Target, a Roadblock/LAMTOR2 domain-containing protein from mosquitoes (Culicidae): MEPRTYFQRYLDDCFEKICATKLVKEATILNRFGVPVRSTFSEESISVQNSGLYESLLDKARVILHRLDPDDEVLIVRVKTINNEAVIATDPENQLVFITVQQPEP

Starting design, a 63-residue minibinder: MTEEEMKRAAKVAEVLIPLLEDLPPSQDTDVSQISHKLDKYTVTITRDKDDGKLTYSVKENEN

Modelled complex:
Amino acid sequence: MEPRTYFQRYLDDCFEKICATKLVKEATILNRFGVPVRSTFSEESISVQNSGLYESLLDKARVILHRLDPDDEVLIVRVKTINNEAVIATDPENQLVFITVQQPEP
Amino acid sequence: MTEEEMKRAAKVAEVLIPLLEDLPPSQDTDVSQISHKLDKYTVTITRDKDDGKLTYSVKENEN
């Protein structure tokens, strides 16, 4: 099991890029079942709880868009607050969801 | 953007506004803006800091 699979390399590459970009506070990658496959949280239960809130937001947006135009796809949702920016991005080909929380740039 | 695309994006913005209100309240995270990037355009909903009203804008995505 020494060589990583293509998919494992893809996950590692994505996660490395996310953590190197901007002032990232938190990052999690979810699979199609909503299970964290990579996360900056050391404890899985915290990772699942936090990501569930953002995944719920994405799911609600998808339901609404499907009613209006079933051919549209939600690619990225950005939620900006005073202290943070949360980004929920999709990779539909690999059935992944990427969730990051980062510091806003001055 | 075509007029039809703008009407669709406006409908998207109107139905997504309640999602901004559904986010958990937080003493240190007042949501001021939420953006939804779709295939061809991005819908941004912004909370006006003076009166708290929600407005939206639509921008075509760069290719």
């Amino acid at each position: 099991m020494e060589p990583r699979t293509y998919f494992q390399r893809y996950l590692d590459d994505c996660f490395e890029k996310i953590c190197a970009t901007k002032l990232v506070k938190e990052a999690t990658i979810l699979n199609r079942f909503g299970v964290p496959v990579r996360s900056t949280f050391s404890e899985e239960s915290i990772s699942v709880q936090n990501s569930g809130l953002y995944e719920s937001l994405l799911d609600k947006a998808r339901v609404i868009l499907h009613r209006l135009d079933p051919d549209d796809e939600v690619l990225i949702v950005r939620v900006k607050t005073i202290n943070n920016e949360a980004v929920i991005a999709t990779d539909p080909e690999n059935q992944l969801v990427f969730i990051t929380v980062q510091q806003p740039e001055p | 953007m075509t007029e039809e695309e703008m009407k669709r994006a406006a409908k998207v913005a109107e139905v997504l506004i309640p999602l901004l209100e559904d986010l958990p309240p937080s003493q240190d995270t007042d949501v001021s803006q939420i953006s939804h990037k779709l295939d061809k355009y991005t819908v941004t909903i912004t909370r006006d800091k003076d009166d708290g009203k929600l407005t939206y804008s639509v921008k075509e995505n760069e290719n």

The site comprised a target helix, running through L53, L57, A61, I64, L65 and L68, and a target strand from L75 to K80, linked by a loop bearing the acidic D69, D72 and E73. The binder laid its first helix against the target helix and paired its first strand with the target strand through backbone hydrogen bonds. All structures and binding changes described here were computed, not measured. Each mutant was made from, and compared with, the current lead, initially the starting design.

H36->L was predicted to boost binding greatly and became the current lead. On the binder's first strand, leucine met target V77 just as histidine had, but probably suited that nonpolar neighbor better, having no polar atoms to bury. Binder I34 also gained contact with target L57, while contacts along the binder helix shifted.

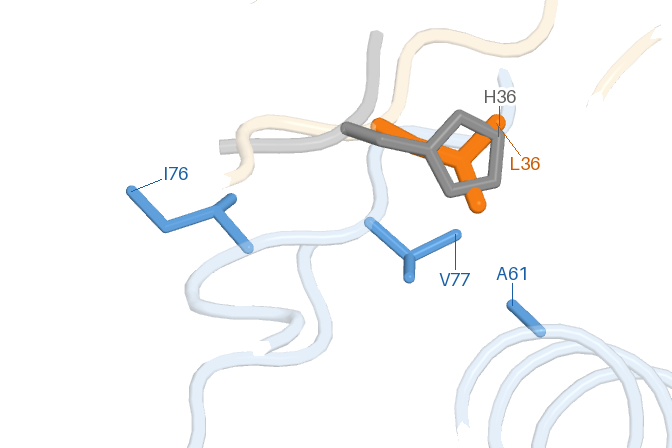
H36->L near target A61, I76 and V77, with the old side chain gray, the new one orange and target residues blue. Dashes in these pictures mark polar contacts in a single prediction; only those that persist from model to model count as bonds in the text.

L19->F + D30->G + D39->R was more likely to bind, by the model, and all three substitutions were carried forward. In the binder helix, F19 lay against target S56 and L57, where leucine had touched K60. Loop position 30 only grazed the target before and after. Binder D39 had sat near the like charge of target D72; arginine removed that pairing and hydrogen-bonded to the backbone of target D71. Both the larger nonpolar surface and the charge relief could have helped.

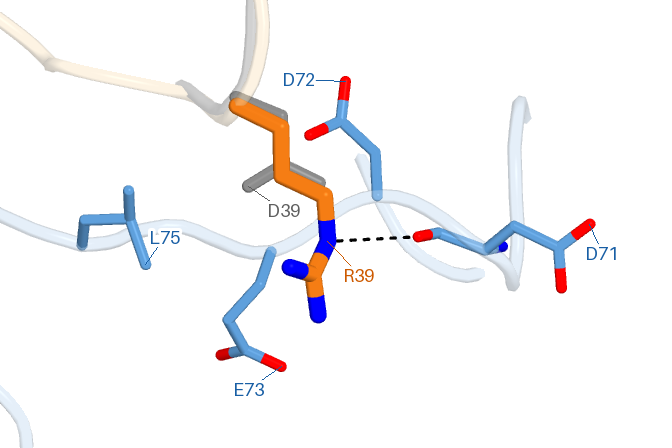
D39->R with target D71, D72, E73 and L75.

L16->R + K37->N + R39->W sharply diminished predicted binding. The model could not place this binder reliably, so its new contacts were unknown. Binder L16 had nestled among target L57, K60, A61 and I64, a plausibly poor home for a positive charge. However, strand residue K37 had rested on target I76 and R39 on the acidic loop, so the cause could not be isolated.

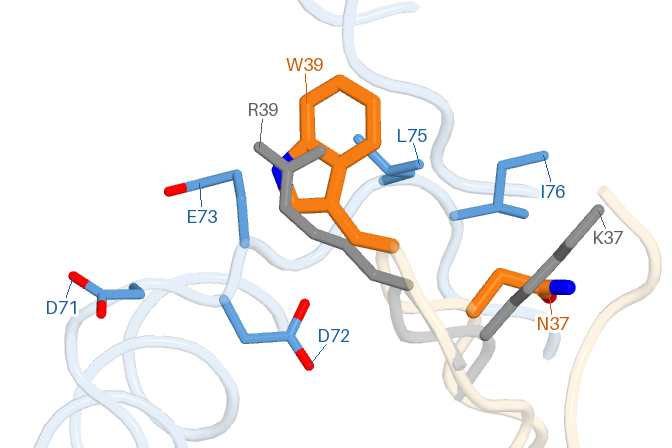
R39->W and K37->N with target D71, D72, E73, L75 and I76.

With V15->W + L16->E + Q33->S, the binder was far less likely to bind, by the model. In its helix, W15 lost valine's contact with target I64, and E16 formed a salt bridge with target K60 but left A61 and I64. Strand residue S33 kept only its backbone pairing with target K80. The new ion pair apparently could not make up for the lost nonpolar contact.

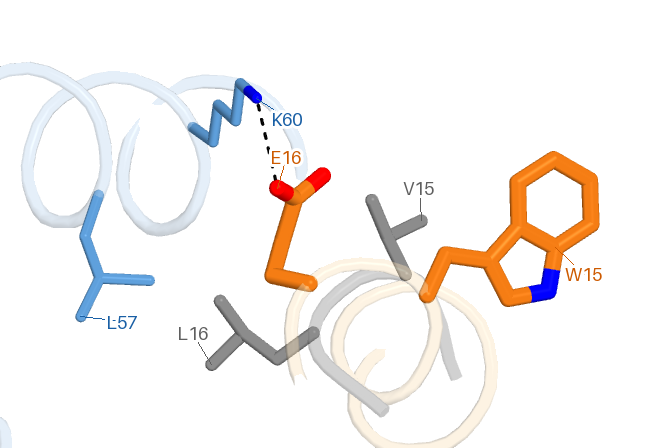
L16->E and V15->W with target L57 and K60, the old binder laid onto the new pose.

K11->A + F19->L was predicted to diminish binding. Both substitutions shrank side chains on the binder helix: A11 hardly reached target L68, which lysine had covered, and L19 returned to target K60, giving up S56 and L57. This was consistent with a benefit from phenylalanine, though the loss at position 11 may have contributed.

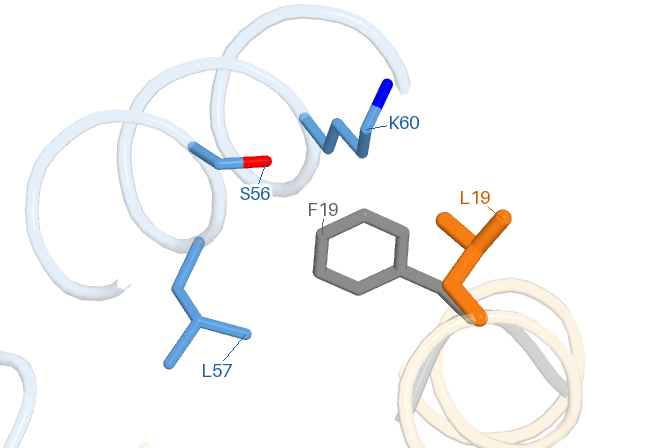
F19->L with target S56, L57 and K60.

R8->K left predicted binding about the same, and the current lead stood. Early in the binder helix, lysine gave up arginine's salt bridge with target D69, but stayed against target L68 and hydrogen-bonded to its backbone. That particular salt bridge seemed replaceable.

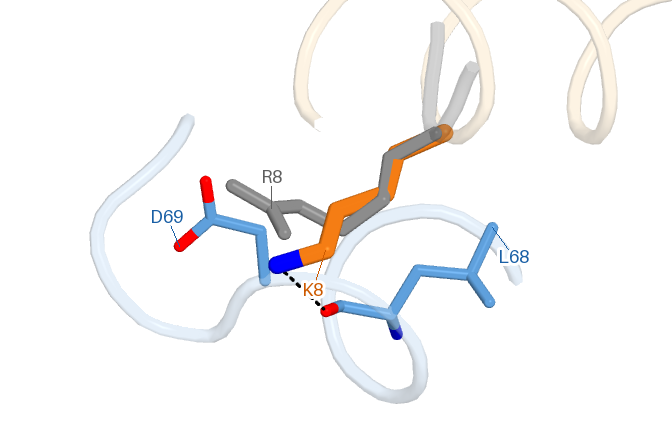
R8->K with target L68 and D69.

R39->Y made no appreciable difference to predicted binding and was not kept. In the loop after the binder's first strand, tyrosine lost the hydrogen bond to target D71, retained contact with D72 and E73, and reached L75. Since a neutral ring served as well as arginine, any earlier gain here may have owed more to removing an acid than to adding a base.

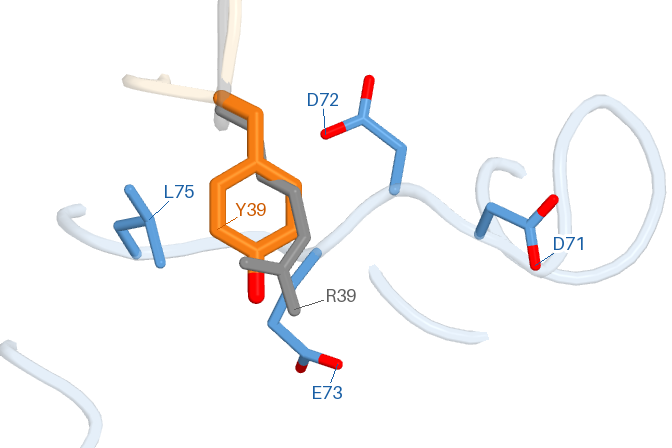
R39->Y with target D71, D72, E73 and L75.

R8->A + L20->N made binding much less likely, by the model. Binder A8 still touched target L68 but could not pair with D69, and N20 lost leucine's marginal contact with target L57. Binder K11 and L16 also slipped off target L68 and I64, respectively. The helix may have been unsettled by losing the charge at 8, by exchanging a helix-friendly leucine for polar asparagine, or by both.

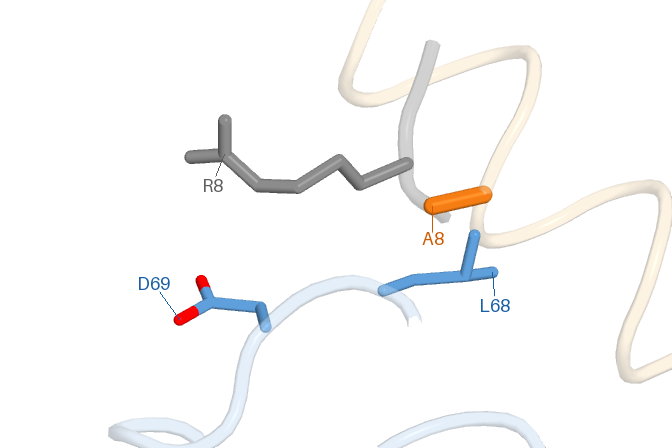
R8->A with target L68 and D69.

For G30->A + K37->L + L38->K, the model predicted greatly diminished binding. Binder A30 gained contact with target I82, and L37 preserved the strand pairing and the contact with target I76. Binder L38 had lain against target L65 and V74; lysine left V74 and formed a salt bridge with D72. The likeliest cost was a charge placed beside nonpolar L65, although this substitution was not tested alone.

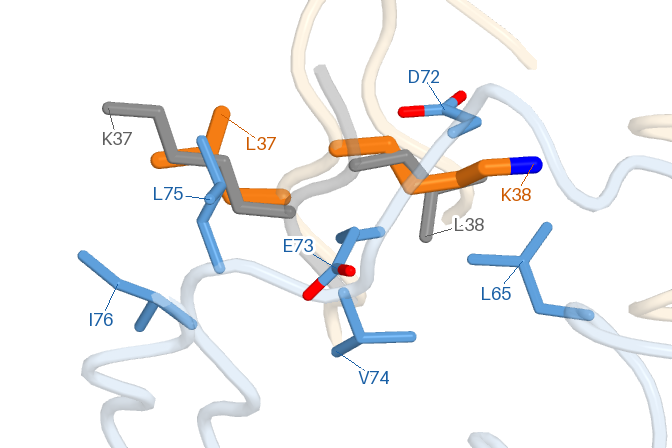
L38->K and K37->L with target L65, D72, E73, V74, L75 and I76.

V15->M + K37->I was about as likely to bind as the current lead, by the model, and was not adopted. Helix residue M15 met target I64 as valine had. Strand residue I37 kept the backbone bonds to target L75 and I76 and added contact with R78. Strand pairing needs no particular side chain, which may explain why lysine was dispensable.

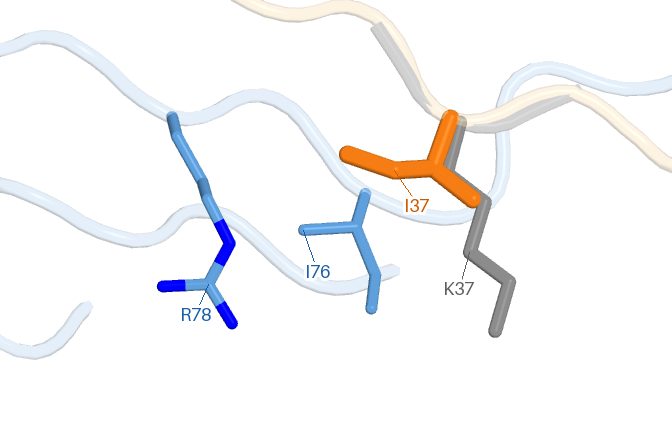
K37->I with target I76 and R78.

V31->A + R39->E was predicted to diminish binding severely. In the loop before the binder's first strand, alanine only brushed target V79, on which valine had rested. Binder E39 stayed against target D72 and E73, returning a negative charge to an acidic patch, and lost the bond to D71. Either change could have been costly, and new hydrogen bonds from binder D28 to target T81 and N83 did not compensate.

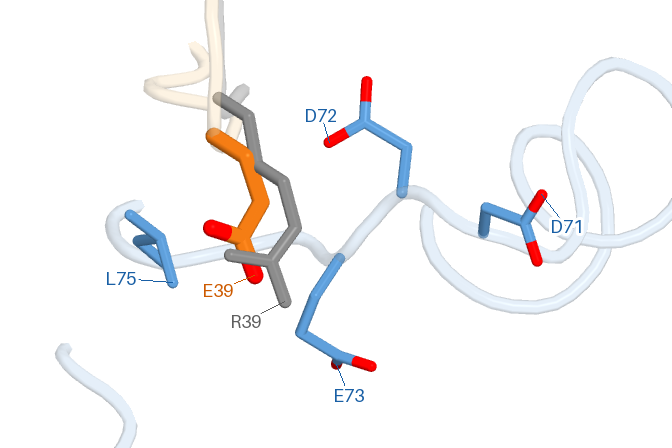
R39->E with target D71, D72, E73 and L75.

I34->L + L38->V boosted predicted binding and became the current lead. Both substitutions reshaped the binder strand while keeping it nonpolar. L34 stayed on target L57 and exchanged V79 for V77; V38 stayed on target L65 and exchanged V74 for D72 and E73. Binder L36 also reached target A61, and binder D28 hydrogen-bonded to T81 and the N83 backbone. The strand may have seated better, though neither substitution could be credited alone.

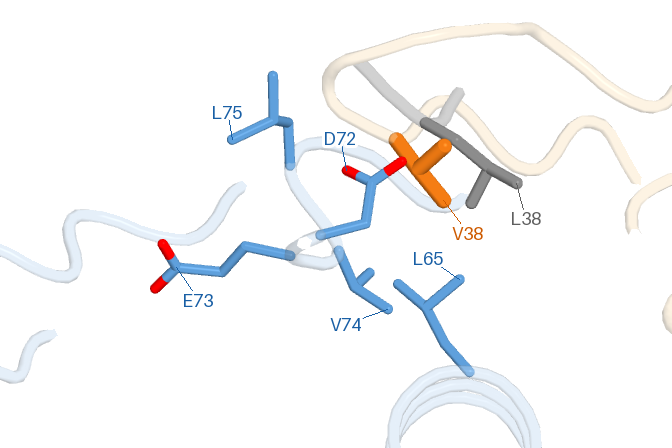
L38->V with target L65, D72, E73, V74 and L75.

T29->M + T55->S had little effect on predicted binding, so the current lead was retained. Binder loop residue T29 had only skimmed target T81 and I82, and methionine found no stable partner. Binder position 55, on the third strand, made no lasting target contact with either side chain. Binder D28 lost its hydrogen bonds to target N83 and N84 without evident cost.

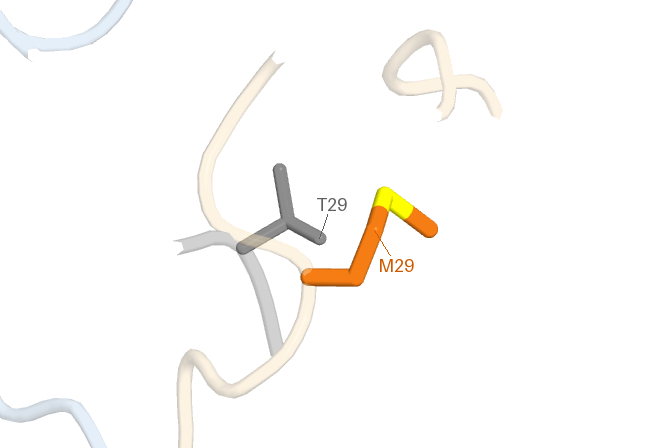
T29->M, with no target residue close enough to be drawn.

T29->M + R47->F was less likely to bind, by the model. Binder M29 just grazed target I82, and position 47, on the binder's second strand, made no consistent target contact before or after. The contacts did not explain the decline. Because M29 had been tolerated in the previous mutant, an indirect effect of F47 was the more plausible cause.

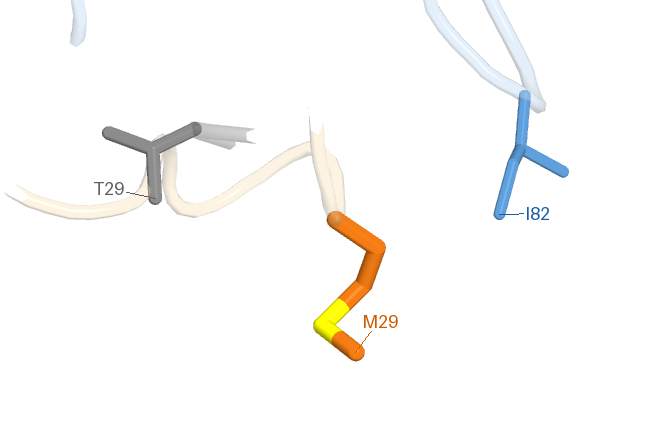
T29->M with target I82, the old binder laid onto the new pose.

P18->I + Q27->H + T29->M left predicted binding essentially unchanged and was set aside. Binder helix position 18 remained off the interface, and loop position 27 moved from a faint contact with target Q49 to one with L53. This time M29 settled against target N50, L53, Y54 and T81. Binder D28 lost its bonds to target T81 and N83, and R8 its salt bridge with D69, perhaps offsetting that gain.

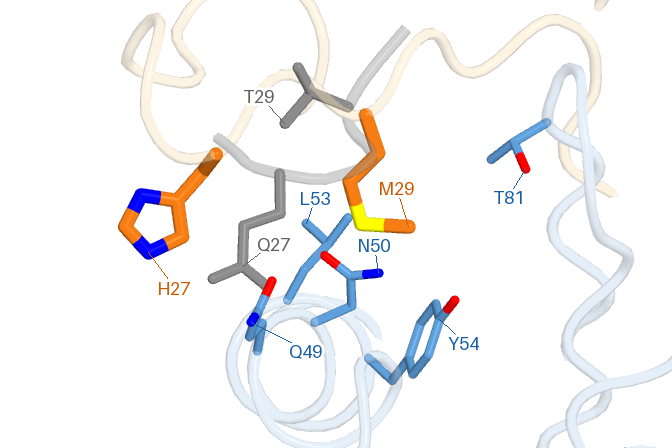
T29->M and Q27->H with target Q49, N50, L53, Y54 and T81.

S32->I neither boosted nor diminished predicted binding noticeably and was not kept. At the start of the binder strand, isoleucine preserved the backbone pairing with target K80, lost serine's side-chain hydrogen bond to it, and leaned on T81 and I82. The polar bond and the new contact may have been worth about the same.

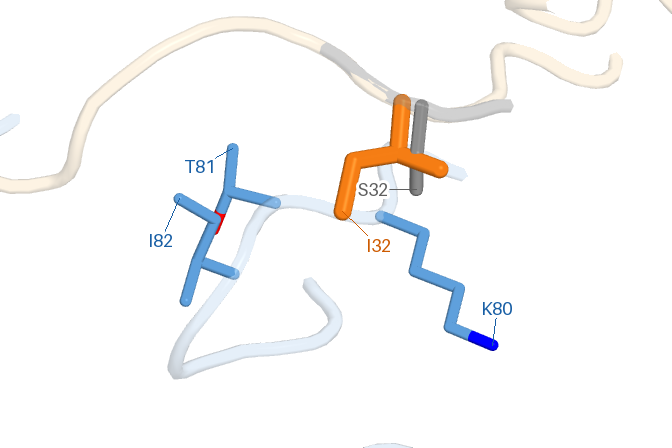
S32->I with target K80, T81 and I82.

R8->K, now made on the lead carrying L34 and V38, was again roughly neutral for predicted binding. Lysine remained against target D69 without the salt bridge, and binder K40 lost a backbone hydrogen bond to target D72. Neither loss seemed to matter much, and arginine stayed.

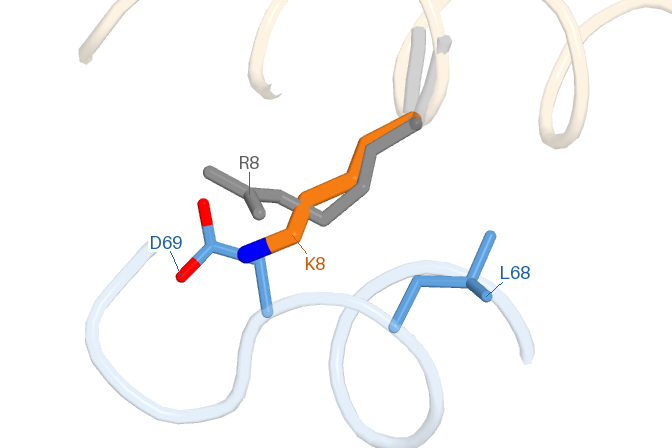
R8->K with target L68 and D69.

R8->K + V15->A was, by the model, about as likely to bind as the current lead, which stayed in place. Here binder K8 did form the salt bridge with target D69, and A15 still reached target I64. Binder V12 gained contact with target L68 as K11 lost it. Position 15 appeared to need little bulk.

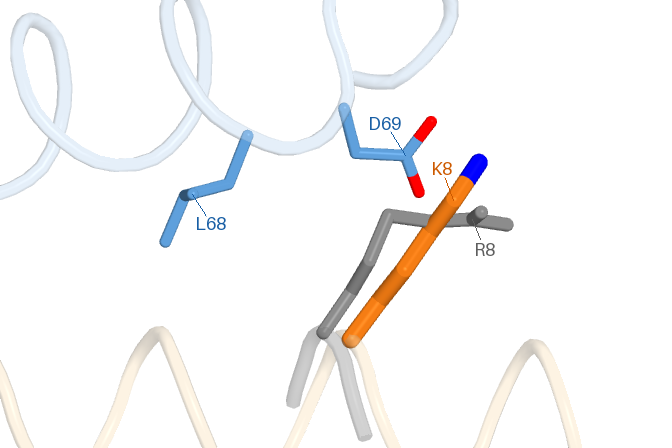
R8->K with target L68 and D69.

The best design overall was the mutant that introduced I34->L + L38->V, which also carried H36->L, L19->F, D30->G and D39->R. It was far more likely to bind than the starting design, by the model, and its interface was predicted with confidence.

Final design: MTEEEMKRAAKVAEVLIPFLEDLPPSQDTGVSQLSLKVRKYTVTITRDKDDGKLTYSVKENEN

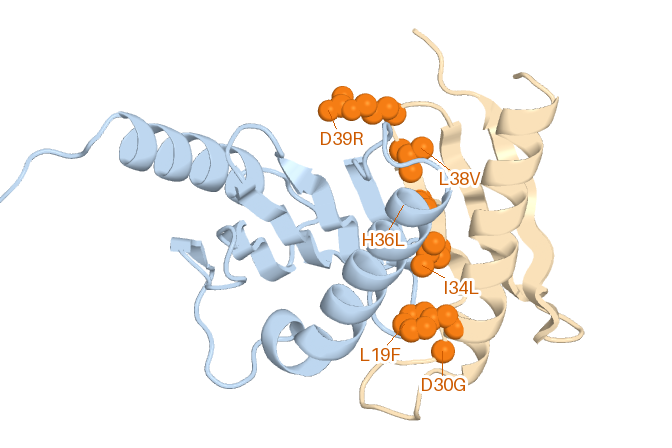
The whole final complex, with the target pale blue, the binder pale orange and side chains that differ from the start as orange spheres.

For this target, the predictions favored a binder strand paired along target L75 to K80, with aliphatic side chains at binder positions 34, 36 and 38 facing target L57, A61, L65, V74 and V77. Leucine at 36 was the only gain traced to a single substitution; L34 and V38 helped as a pair. Positions 32 and 37 accepted isoleucine with their backbone pairing intact. Designs retaining V31 against target V79 and, on the binder helix, L16, F19 and L20 fared best, though the evidence came from combined substitutions. Position 15 tolerated alanine, valine or methionine against target I64. Facing the acidic target loop, arginine or lysine served at 8, and arginine or tyrosine at 39.

The predictions argued against a charge at binder position 16 or 38, even where it formed a salt bridge, and against an acid at 39, tryptophan at 15, or alanine at 8 or 31. Each of these was judged alongside other changes, so they remained suspected rather than isolated liabilities. Extra contacts from binder positions 29 and 32 brought no clear predicted gain.